Student: How does a binder grip a helical patch made mostly of leucine, proline and alanine, with few polar side chains to pair with? That is the problem posed by this bacterial HTH hxlR-type domain-containing protein.

The target is: MTDLLHGSREVTLFDVYAADCPARDLLSLATGRWAVLVVGALQDGPLRFGALRRRLEGISAKVLTEKLREMEDGGLLDRRVDDRPLAVHYELTPLGRGLVEPLAALRAWAETSCDGARDRTGGATATGG

The starting minibinder is: GPYAGLSPEEKFELQMEALHRYVGRLWRTDQAVNRGEISEDEAARRFARAMEIYREAVREIYQ

Predicted complex (target, then binder):
Amino acid sequence: MTDLLHGSREVTLFDVYAADCPARDLLSLATGRWAVLVVGALQDGPLRFGALRRRLEGISAKVLTEKLREMEDGGLLDRRVDDRPLAVHYELTPLGRGLVEPLAALRAWAETSCDGARDRTGGATATGG
Amino acid sequence: GPYAGLSPEEKFELQMEALHRYVGRLWRTDQAVNRGEISEDEAARRFARAMEIYREAVREIYQ
Repeated sequence: MTDLLHGSREVTLFDVYAADCPARDLLSLATGRWAVLVVGALQDGPLRFGALRRRLEGISAKVLTEKLREMEDGGLLDRRVDDRPLAVHYELTPLGRGLVEPLAALRAWAETSCDGARDRTGGATATGG
Repeated sequence: GPYAGLSPEEKFELQMEALHRYVGRLWRTDQAVNRGEISEDEAARRFARAMEIYREAVREIYQ
């Protein structure tokens, strides 16, 4: 397989389309509904599990536990165990923080499309100005 | 802008392409940090540049 980094070239769209591209897996993880909401909830700083669950109305404890594990494994957040007092916090990594703005836009589009699904003509929200 | 004639769905597809490229840049930068190839400061600069590129691409789509 050709070395696409020759000459210090940036990772390209070609690399994202590769069959075994981990970036595609990361994007798939990050764009799931609960992942989008977890990122939004953590954008202002670390939260404990209970605070996350309250922010993500309707999520079961089991589902939230699984999603947080997946996001940690994917490098989007860190789980920190403090012992003064004993507490577990979740915090976005720099990678995860980089997704705050784009995922907020995607969430807004999805919410508009859910309302507009009955019309089937509404599309992306304009971002001009 | 160069995309003014596109349908909203076509513009969204372009936005998704820009997002895919952005996520690729983030992922490669993160891997480089984890492998010790760049500093956290350099990674922050690369994250910021990737965001600038993404924002400009989106602006271009919706002008």

Tutor: Such surfaces generally call for matching shapes that exclude water. Our structures and outcomes are all computed predictions, with nothing measured. Each round edits the running best binder.

Student: G24 in helix 1 grazes target A23, and Y62 in helix 2 rests on target A126 and T127. Which way, if any, would G24A+Y62L move binding?

Tutor: Predicted binding stays about level, so the start remains the running best. The pose shifts, A24 still grazes target A23, and L62 has no lasting contact, suggesting that the tyrosine's contacts are dispensable.

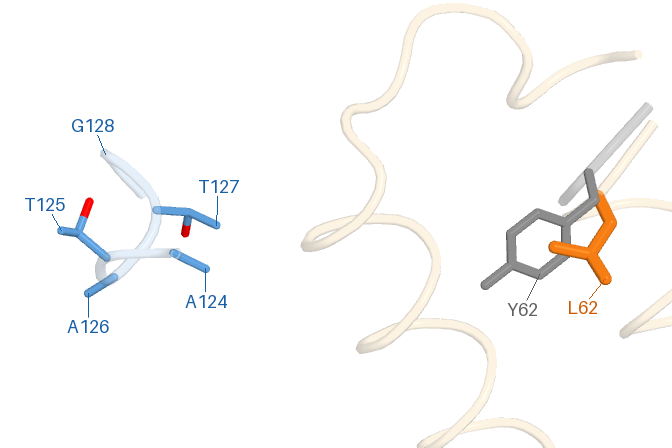
Y62L near target A126 and T127, with the old side chain gray, the new one orange and target residues blue. In every panel, a dashed line is a polar contact in that particular model; the discussion ignores those that don't recur across predictions.

Student: V58, in helix 2, has no stable target contact. Does V58E weaken binding?

Tutor: Yes, it is predicted to be weaker. The binder shifts and E58 brushes target A105, perhaps placing a charge where nothing compensates for it.

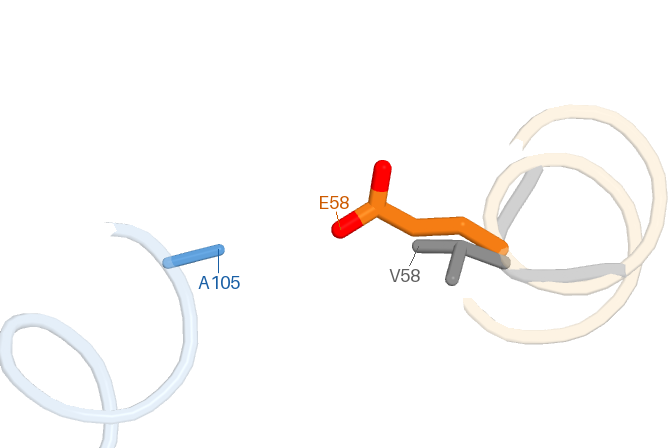
V58E beside target A105, with the old binder overlaid on the new pose.

Student: F12, in helix 1, lies against target L106 and W109, while V58 lacks a partner. Does F12V+V58T push affinity up or down?

Tutor: Down, in the model. In a shifted pose, V12 keeps only target W109 and T58 gains nothing. Valine's shorter reach may matter, though either edit could be responsible.

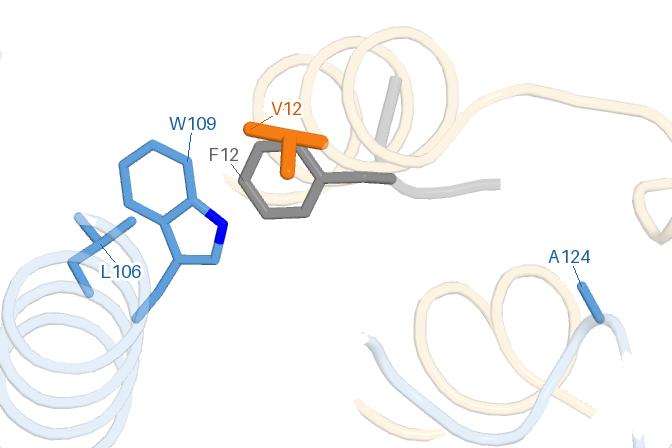
F12V with target L106 and W109.

Student: V23, in helix 1, meets target L26. True or false: V23L boosts affinity.

Tutor: False; predicted affinity falls steeply, and the binder cannot be placed reliably. This spot probably lacks room for a longer side chain.

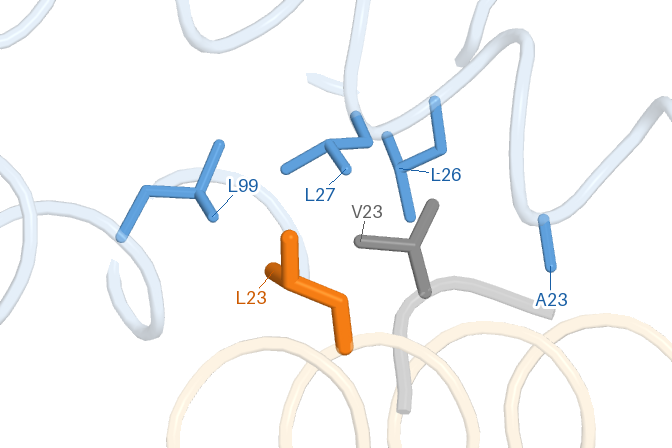
V23L among target A23, L26, L27 and L99.

Student: In helix 1, Y22 covers target G98 and P102 and hydrogen-bonds to that glycine's backbone; R28 has no regular contact. Should I expect Y22G+R28L to boost binding?

Tutor: No, expect a large decline, with no dependable pose. Glycine in the target leaves backbone exposed for a ring to cover, so losing the tyrosine is the likelier cause, though it is not isolated.

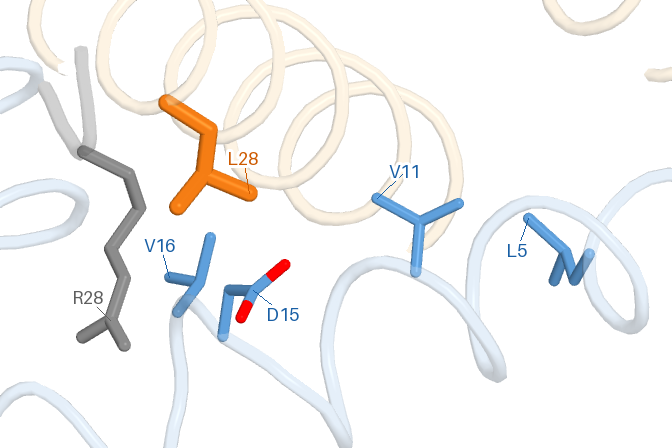
R28L with target L5, V11, D15 and V16.

Student: V33 in helix 1 has no steady partner, and M51 in helix 2 touches target E101 and P102. Which way would V33F+M51L move binding?

Tutor: Upward, by prediction, making this the running best. The pose shifts, F33 finds no steady partner either, and L51 only skims target E101. The contacts don't explain the gain, and neither edit can take sole credit.

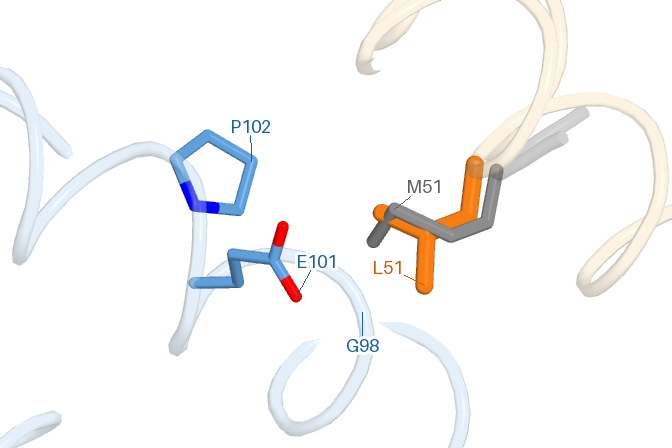
M51L near target G98, E101 and P102.

Student: F12 now leans on target W109, and H20, also in helix 1, on target L27. Does F12E+H20R weaken binding?

Tutor: Yes, the computed binding is much weaker. Both new residues keep those partners, but charged groups are presumably costly to bury against nonpolar side chains.

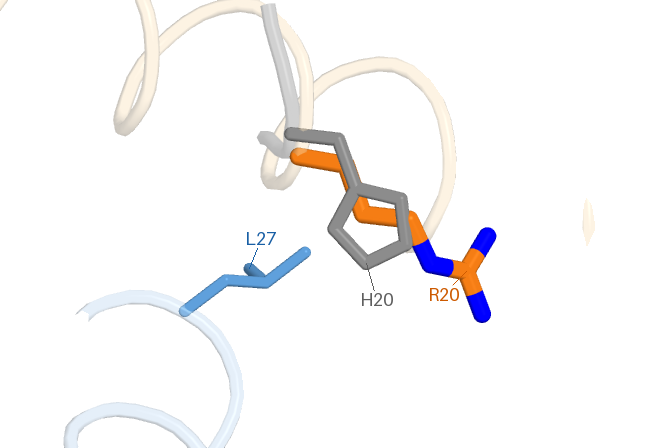
H20R beside target L27.

Student: Q15, in helix 1, touches target L106. What is your view of Q15Y: affinity up or down?

Tutor: Up, in the prediction, and it joins the running best. Y15 still meets target L106, while binder Y54 gains contact with target E101. A ring probably covers leucine better than a polar amide does.

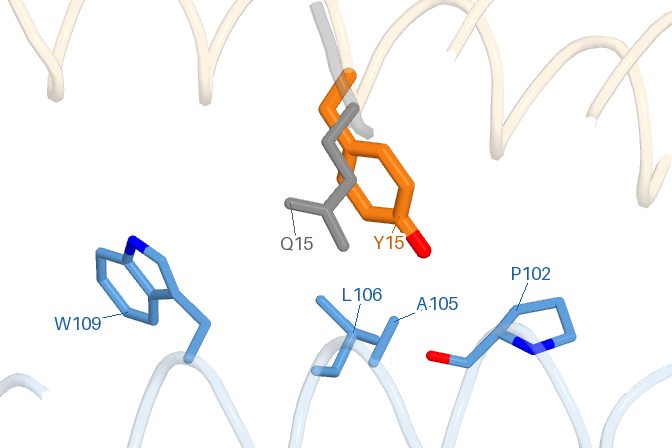
Q15Y with target P102, A105, L106 and W109.

Student: L51 only skims target E101. True or false: L51F raises affinity.

Tutor: False; modelled affinity drops sharply. F51 presses against target E101, which loses both its contact with binder Y54 and its salt bridge with binder R55. The rigid ring seems to displace more useful interactions.

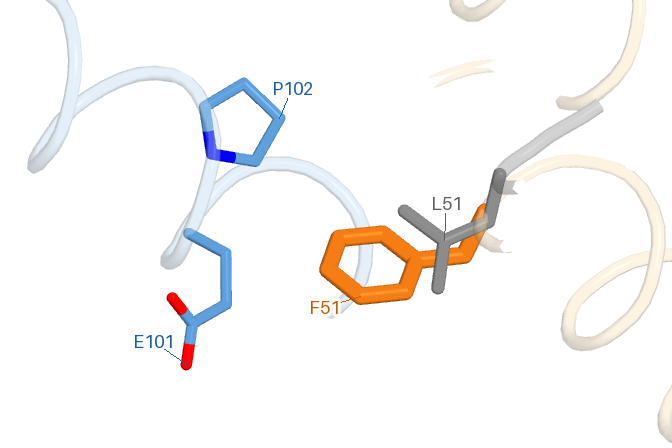
L51F beside target E101 and P102.

Student: Binder L26, in helix 1, sits on target L95 and G98. Should I expect a boost from L26W?

Tutor: No, expect a severe decline. No reliable pose emerges, probably because tryptophan is too bulky so close to the target's helix.

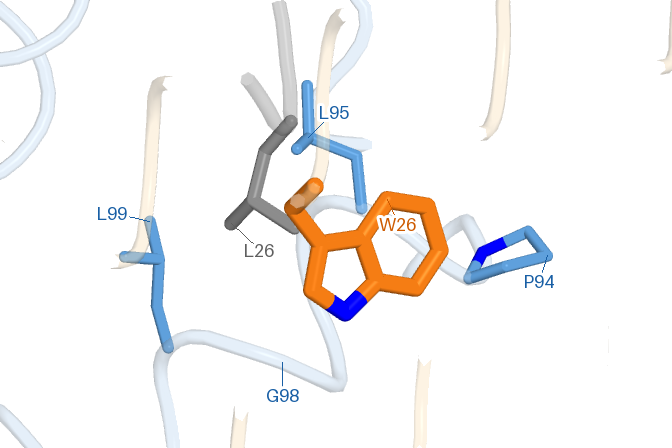
L26W with target P94, L95, G98 and L99.

Student: L19 in helix 1 spans target L27, P102 and L106; Y54 in helix 2 meets target E101 and P102. Where would L19I+Y54G take binding?

Tutor: Far downward, in the model, leaving the placement uncertain. Isoleucine branches nearer the backbone, while glycine removes a ring and tends to loosen helices. Either could spoil the fit.

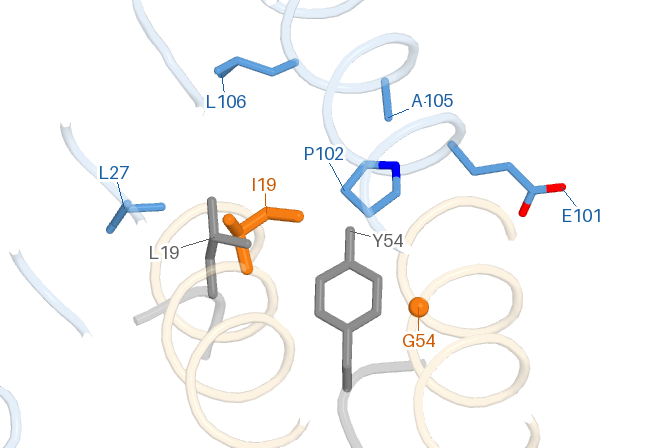
L19I+Y54G with target L27, E101, P102 and L106.

Student: D30, in helix 1, contacts target L95, and L51 skims target E101. Does D30L+L51F make a weaker binder?

Tutor: Yes, far weaker by prediction, with no trustworthy pose. L51F is damaging alone, so this says little about D30L.

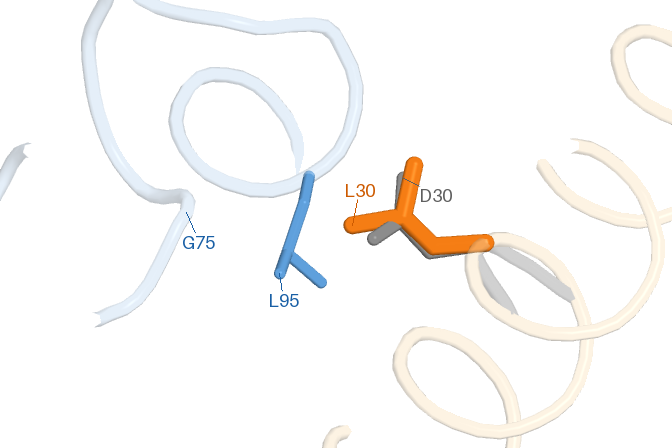
D30L near target G75 and L95, overlaid on the earlier pose.

Student: Binder L26 rests on target L95 and G98, and F47, in helix 2, on target P94. Would you say L26F+F47I pushes affinity up or down?

Tutor: Predicted affinity goes a long way down, and the pose is unresolved. A ring at binder position 26 may again crowd the target, though losing the ring against proline could also hurt.

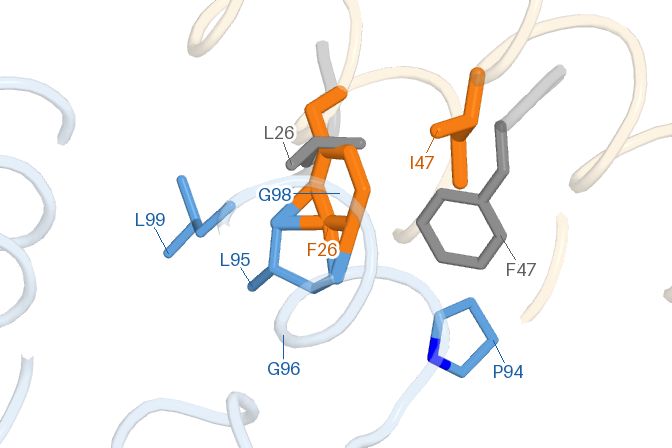
L26F+F47I with target P94, L95 and G98.

Student: V23 now touches target A23 and L26, and D30 touches target L95. True or false: V23L+D30I improves affinity.

Tutor: False; computed affinity plunges, without a credible pose. V23L alone could account for that, and D30I does not rescue it.

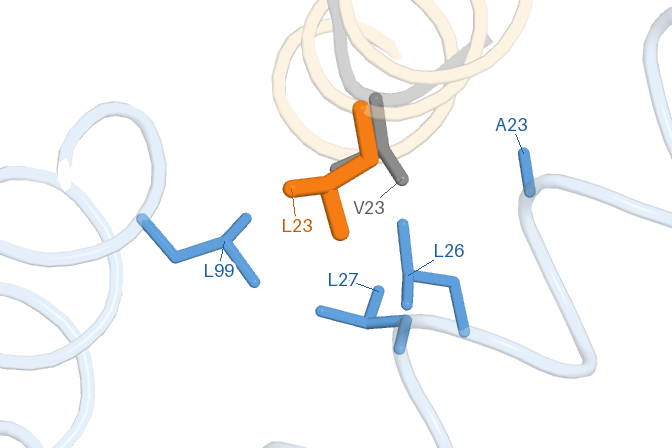
V23L near target A23, L26 and L27, overlaid on the earlier pose.

Student: Y15 lies against target L106. Should I expect Y15N to help binding?

Tutor: No, expect a large loss. N15 makes no lasting contact, and binder Y54 loses target E101. Asparagine appears too short and polar to cover the leucine.

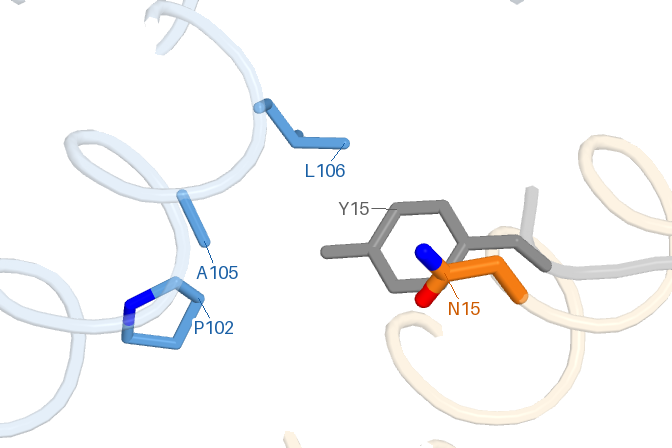
Y15N with target P102, A105 and L106.

Student: Y22 hydrogen-bonds to target G98 and covers it and P102, while binder L26 meets target L95 and G98. In what direction would Y22D+L26K move binding?

Tutor: Steeply downward, by prediction, with no clear placement. Charged replacements probably suit this largely nonpolar stretch poorly, though their effects cannot be separated.

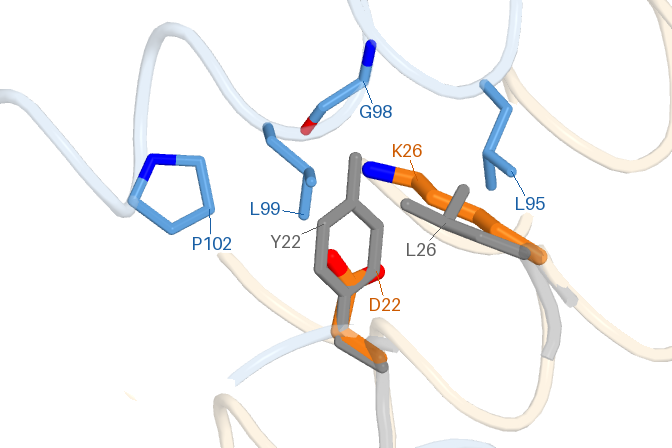
Y22D+L26K near target L95, G98 and P102, overlaid on the earlier pose.

Student: F12 contacts target L106 and W109, and Y22 holds target G98 and P102. Does F12Y+Y22R weaken binding?

Tutor: Yes, greatly, in the model, and no dependable pose remains. Arginine may fail to replace tyrosine's packing and backbone hydrogen bond, but the added hydroxyl at binder position 12 could contribute.

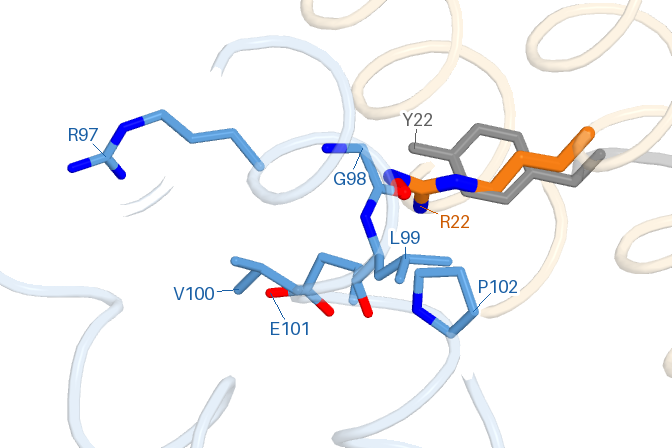
Y22R with target G98, E101 and P102.

Student: Which design comes out best, and what does this target want?

Tutor: The best carries V33F+M51L+Q15Y. It is predicted to bind far better than the start, with a confidently modelled interface.

Its sequence is: GPYAGLSPEEKFELYMEALHRYVGRLWRTDQAFNRGEISEDEAARRFARALEIYREAVREIYQ

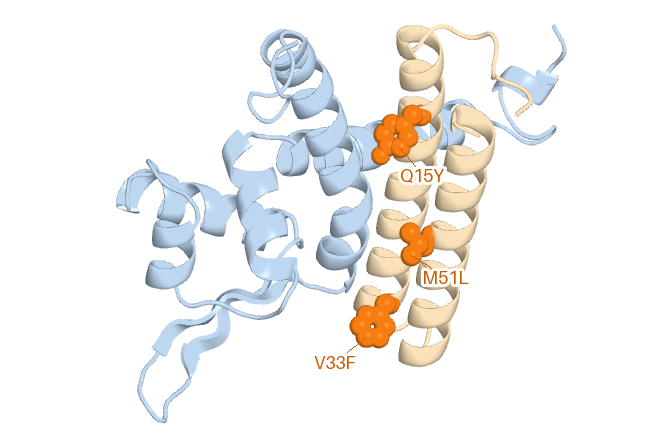
The final complex, with the target pale blue, the binder pale orange and the side chains from V33F+M51L+Q15Y as orange spheres.

Tutor: The predictions favor a closely fitted, mostly nonpolar face on helix 1. Aromatic F12 and Y15 cover target L106, with F12 also reaching W109. Binder L19 bridges target L27, P102 and L106, and Y22 supplies a ring and a hydrogen bond at target G98. Binder positions 23 and 26 favor valine and leucine respectively over the larger residues tried. Binder H20, W27 and D30 meet target L27, P22 and L95 in turn, though their individual worth is untested.

On helix 2, the favored design sets F47 on target P94, Y54 on target E101 and P102, and R55 in a salt bridge with that glutamate. The predictions argue against extra bulk at binder positions 23 and 26, phenylalanine at 51, a short polar residue at 15 and glutamate at 58. Less directly, since those edits come in pairs, they discourage charging the nonpolar face or stripping away the rings at binder positions 12, 22 and 54.